Scientist: This site on a gammaproteobacterial methylated-DNA--[protein]-cysteine S-methyltransferase mixes aromatic rings, charged side chains and backbone polar groups. How can an 81-residue minibinder cover the greasy parts while satisfying the polar ones?

The target is: MSTIYTSTLSSPLGLLYLAHANDILYALDFVEFPERFLAQRDKYAHQAHFEDGELSTPIRQHLQDYFAGELSVLNQIRVHTQGTAFQQGVWHGLRQIPVGDAWSYKQLAQQLHHPQSQRAIGMANSKNPIPLVIPCHRVINSNGQLGGYSGALWRKEWLLRHEGFYSKTKSSY

The starting binder is: DDGKLYKLIKAMIKKGDPSLFAEIKKRIKKLDVKSLKYLLDYFEAIYEWYKDNGLFKSEEQRKLFERVLKFIKKEYEKKKK

A model of the two together, with the target as the first chain:
Amino acid sequence: MSTIYTSTLSSPLGLLYLAHANDILYALDFVEFPERFLAQRDKYAHQAHFEDGELSTPIRQHLQDYFAGELSVLNQIRVHTQGTAFQQGVWHGLRQIPVGDAWSYKQLAQQLHHPQSQRAIGMANSKNPIPLVIPCHRVINSNGQLGGYSGALWRKEWLLRHEGFYSKTKSSY
Amino acid sequence: DDGKLYKLIKAMIKKGDPSLFAEIKKRIKKLDVKSLKYLLDYFEAIYEWYKDNGLFKSEEQRKLFERVLKFIKKEYEKKKK
């Protein structure tokens, strides 16, 4: 039986919850969504014990470096996800979106060889267990509007600006 | 364009060198109120994170960051009416 640690990290986006073990990230969420974070972490309850602990040094350093402007380091963070094969394909595909770019849902569907599955891709995107590191914020509507974001639209706007993708199109928030 | 302004501010703060500030001020003055709000929100979040976690490399960097934030906020308040 392995141990998965729950940790917090300060960021420009507020406090983050993280679940991790052995330098692998299993869940991430923002401080106002504790139940959502726990639901993702608790998918591992059959194979791990949970306890509070310090964030592993590689994960902490990469996240801090990202927020300090080393934008490409997010891809160095190792992740593990549980989900359907379709969901895991979508989440893997999200990590292929270059920092500084944003793809439409249509572009993502084409890249995944599922061009008729835009709605299902959007649903998988909304169930991302590790936002930020799995960069669902880099998917926008084809008209250039931000669309939705599970961490609130202000965080999506912030992340896209931080990453060098600047859009004047907004949702009403 | 907004993207160049963000890069100029980031570069000035990283170096702790105010030499870009005159050009930055000119670009900030051209922004509409919505773009000023976004600029302010973005750099305030980074500033507060730096402050709360001791991330400033020098007093000069901190003061320069505070100077540019003060200017953005002044222009935002001016145009917000």

Colleague: It begins with helix 3 against the target's P12, W158, R161 and H162, and helix 1 alongside. Nothing here is measured in a lab: structures and outcomes alike are computed.

Scientist: So if I introduce S35N and Y42F, does predicted binding go down?

Colleague: Yes, it drops, so we keep the starting design. Both sit in helix 3, where position 35 makes no lasting contact. F42 still lies against the target's W158, R161 and H162, but loses the tyrosine's hydrogen bonds to W158 and H162. That may be the cost, though the swaps aren't separated.

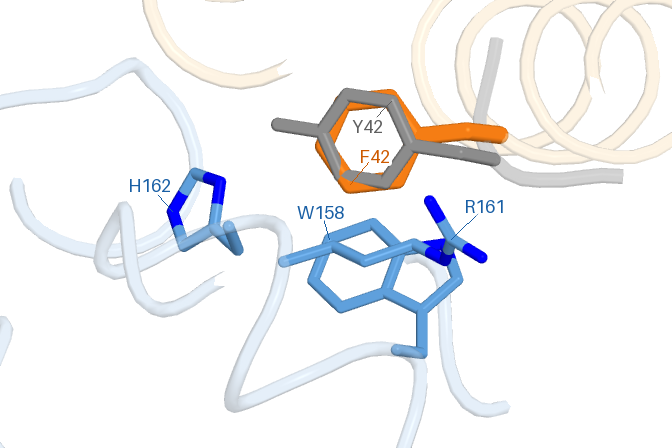
Y42F beside the target's W158, R161 and H162, with the old side chain gray, the new one orange and target residues blue. Only one of the repeated predictions is pictured each time, with dashes for its possible hydrogen bonds; some don't hold up in repeat predictions, and the text doesn't count them.

Scientist: Would Y42H alone hurt the binder's modelled grip?

Colleague: No, it would improve it, and this becomes the current lead. H42 keeps the same neighbours and hydrogen-bonds to the target's W158. The binder's I46 also reaches target P12, and its K14 forms a salt bridge with target E70. A smaller polar ring may let the helices settle better.

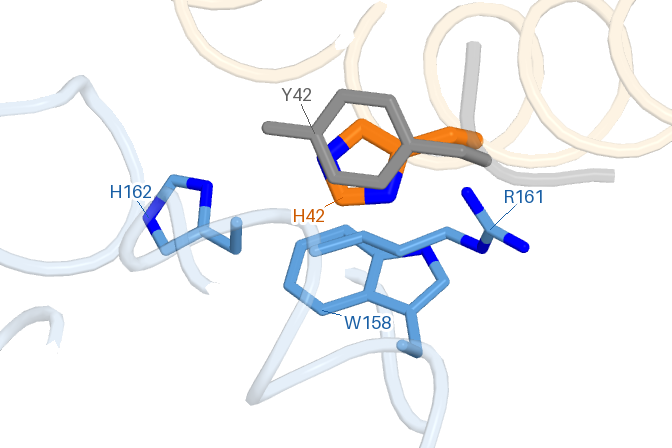
Y42H with the target's W158, R161 and H162.

Scientist: Do Y6Q and Y50H leave predicted affinity intact?

Colleague: No, affinity drops, and both are discarded. In helix 1, Y6 rests against the target's R161, whereas glutamine only grazes it and H162. H50, in helix 3, moves closer to target A68. Losing an aromatic face against arginine could outweigh that gain.

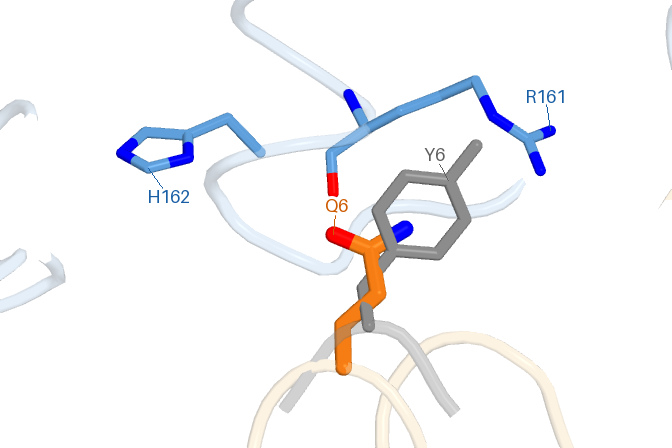
Y6Q with the target's R161 and H162.

Scientist: Does the K14I, A45S variant lose or gain predicted affinity?

Colleague: Neither, so the lead stays. In helix 1, I14 trades the salt bridge with target E70 for contact with A68 and G69. In helix 3, S45 trades contact with target P12 for a hydrogen bond to W158. The exchanges may cancel.

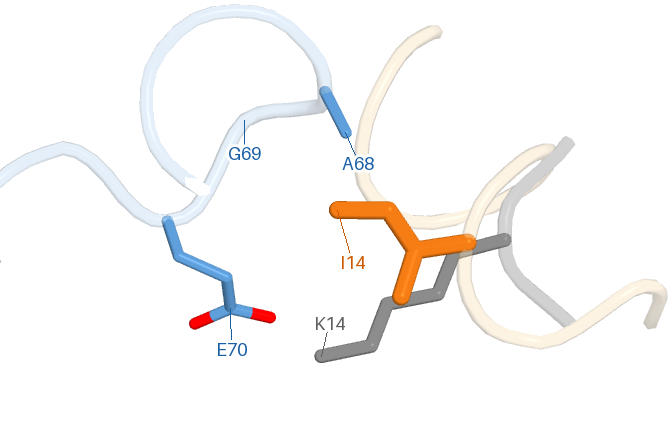
K14I with the target's A68, G69 and E70.

Scientist: Is I46Y expected to make the binder stickier?

Colleague: No, likely less sticky, so isoleucine stays. Tyrosine keeps contact with target W158 and hydrogen-bonds to F67's backbone, but leaves P12. The binder's K10 also loses its bond to the backbone of target H162, and its W49 loses target Q64. The ring may be too bulky here.

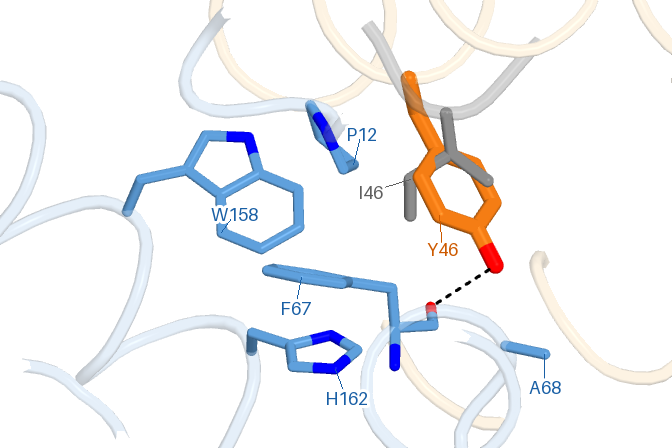
I46Y with the target's P12, F67, A68, W158 and H162.

Scientist: Does the N53Q, L55A variant hold on as well in the prediction?

Colleague: No, far less well, and neither is kept. Q53, in helix 3, hydrogen-bonds to target S10 just as asparagine does. In the following loop, alanine loses leucine's faint touch on target Q64. These small contact changes don't explain so large a drop.

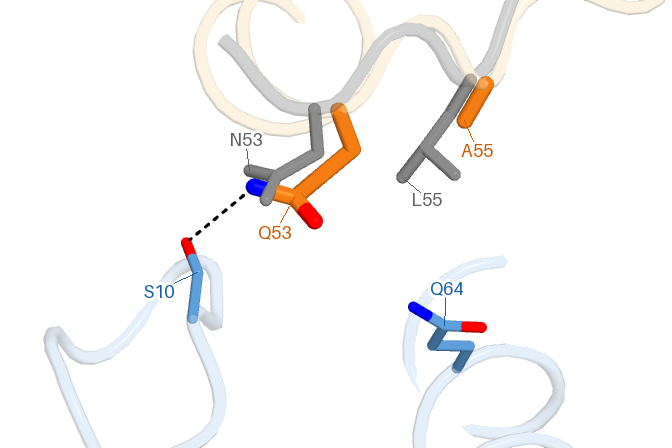
N53Q and L55A with the target's S10 and Q64.

Scientist: If I introduce G3V and Y38F, does computed binding go down?

Colleague: No, it holds steady, and the lead is unchanged. V3, in helix 1, meets the target's G164 and Y166, where glycine only brushes G164. F38, in helix 3, keeps target E157 and R161 and adds Y173. The tyrosine's hydroxyl seems dispensable.

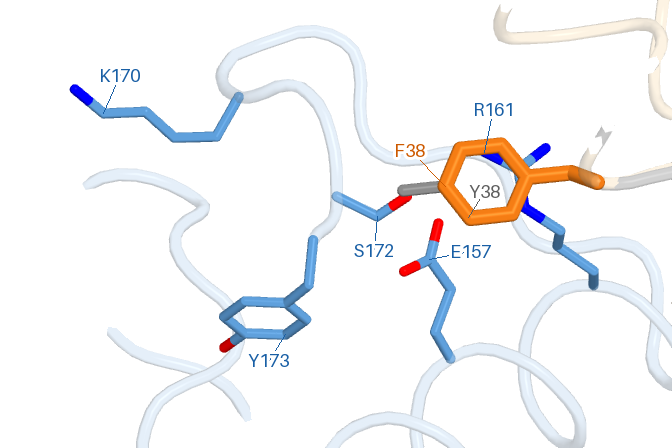
Y38F with the target's E157, R161, K170, S172 and Y173.

Scientist: Would Y38V with A45M weaken the predicted grip?

Colleague: No, it would strengthen it, and both join the current lead. V38 gives up target E157, keeps R161 and gains Y173. Where A45 touches only target P12, methionine also reaches W154 and W158. Its flexible, greasy chain plausibly suits those rings, though neither swap can take sole credit.

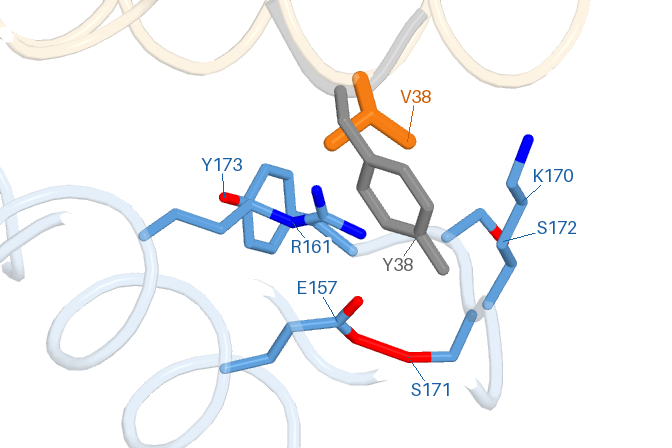
Y38V with the target's E157, R161, K170, S171, S172 and Y173.

Scientist: Do K14Y and H42Y leave modelled affinity intact?

Colleague: No, it falls, so we keep neither. Y14 loses the salt bridge and scarcely reaches target E70. Y42 hydrogen-bonds to target H162, but loses the bonds histidine makes in this lead to W158 and Y173. The binder's M45 and I46 also come off target P12, consistent with the larger ring fitting less well.

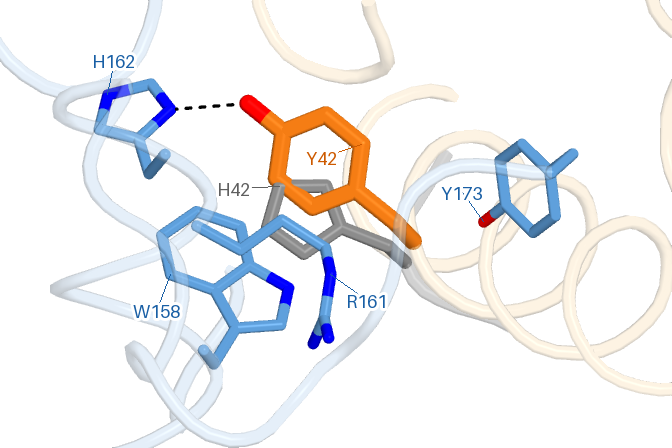
H42Y with the target's W158, R161, H162 and Y173.

Scientist: Can you tell me whether K10L with K14R loses or gains predicted affinity?

Colleague: It gains, and becomes the current lead. In helix 1, L10 gives up lysine's hydrogen bonds to target H162 but nestles against it and G69. R14 keeps the salt bridge with target E70 and adds a hydrogen bond to G69's backbone, as arginine's broad charged tip allows. The binder's H42 now bonds to target H162, perhaps replacing lysine as its partner.

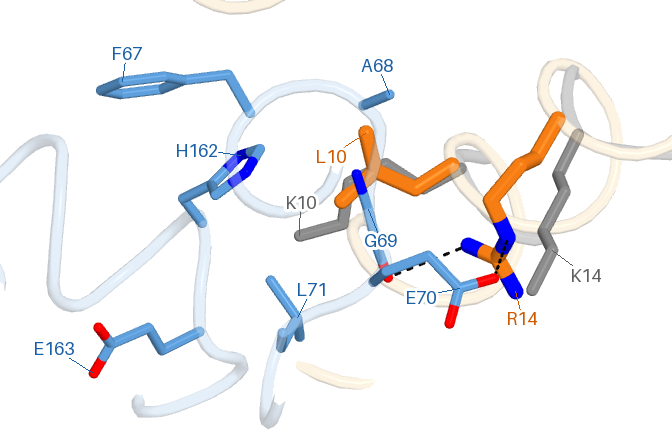
K10L and K14R with the target's F67, A68, G69, E70, L71, H162 and E163.

Scientist: Is D2E predicted to make the binder stickier?

Colleague: No, likely unchanged, so aspartate stays. At the start of helix 1, the longer glutamate keeps contact with target Y166 and adds a salt bridge to R161. Competition from water may leave that pairing worth little.

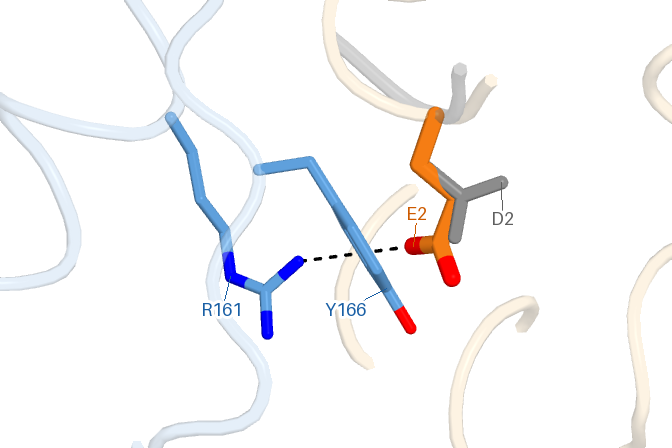
D2E with the target's R161 and Y166.

Scientist: Does D2E with R67E hold on as well in the model?

Colleague: Yes, just as well, and the lead stands. E2 again pairs with target R161. The binder's position 67, in helix 4, has no lasting target contact with either charge, which may be why the reversal is tolerated.

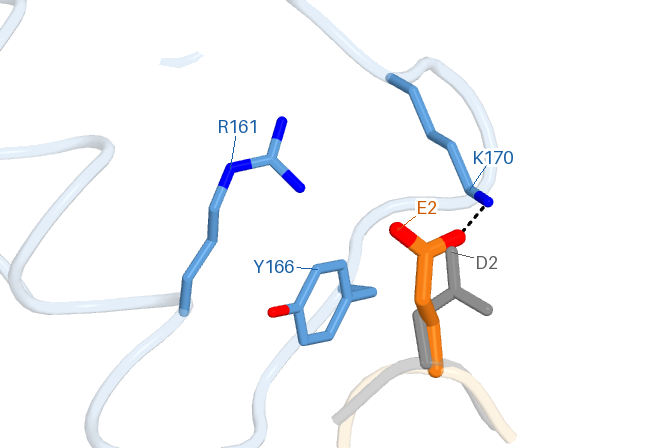
D2E with the target's R161, Y166 and K170.

Scientist: And if I introduce D2E with K37R, does predicted binding go down?

Colleague: No, it stays about level, and neither is adopted. Position 37, in helix 3, stays off the target. E2 touches target Y166 without forming the salt bridge, another sign that the bridge matters little.

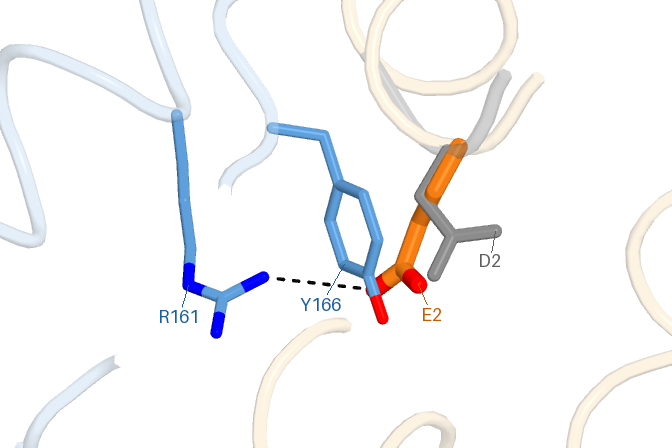
D2E with the target's R161 and Y166.

Scientist: Would G16T hurt the modelled grip?

Colleague: No, binding should hold steady, so the lead remains. Neither residue engages the target from this binder loop, which apparently accepts a branched side chain.

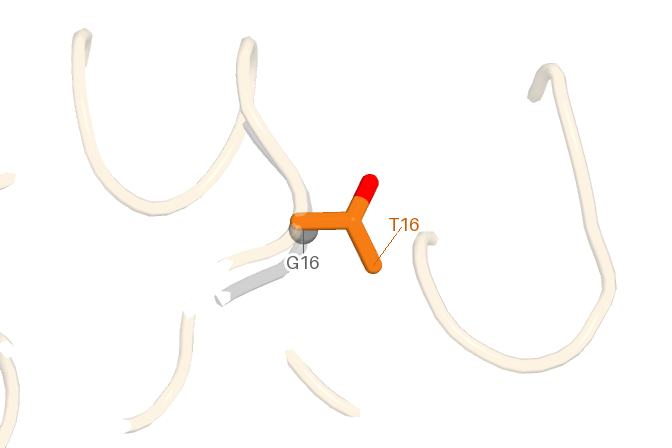
G16T, with no target residue close enough to draw.

Scientist: Do V38L and H42F leave predicted affinity intact?

Colleague: No, it drops sharply, and both are discarded. L38 touches target R161 and Y173 as valine does. F42 loses the hydrogen bonds to target W158 and H162 and the contact with R161, while the binder's L10 comes off H162. Both variants carrying F42 fare worse, which suggests polarity matters there, though neither isolates it.

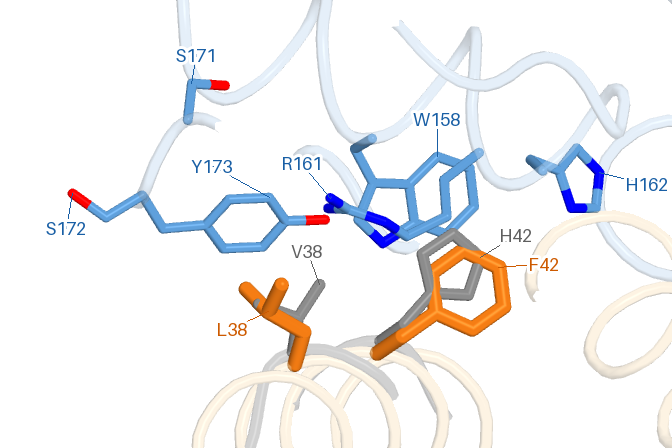
H42F and V38L with the target's W158, R161, H162, S171, S172 and Y173.

Scientist: Which design comes out best overall?

Colleague: The one carrying K10L, K14R, Y38V, Y42H and A45M, predicted to bind far better than the start, with a confidently modelled interface.

Its sequence is: DDGKLYKLILAMIRKGDPSLFAEIKKRIKKLDVKSLKVLLDHFEMIYEWYKDNGLFKSEEQRKLFERVLKFIKKEYEKKKK

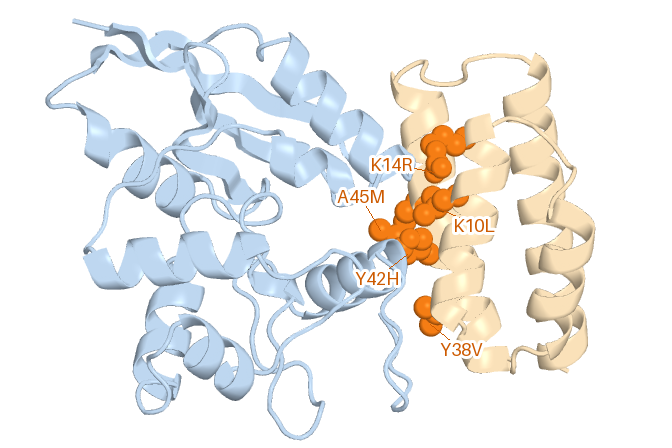
The final complex, with the target pale blue, the binder pale orange and side chains that differ from the start as orange spheres.

Scientist: So what does this target want from a binder?

Colleague: The predictions favor a compact, hydrogen-bonding ring, histidine, at binder position 42, facing target W158, R161 and H162. Nearby they favor nonpolar side chains: M45 and I46 over target P12 and W158, and V38 by R161 and Y173. The binder's W49 and N53 hold the edge at target S10 throughout, though W49 is never varied. On helix 1, they favor aromatic Y6 against target R161, and L10 with positively charged R14 at the target's G69 and E70 loop.

They disfavor tyrosine at binder positions 42 and 46 and, less certainly, phenylalanine at 42, glutamine at 6 and tyrosine at 14. N53Q with L55A is also best avoided, while the swaps tried at 2, 16, 37 and 67 bring no predicted gain.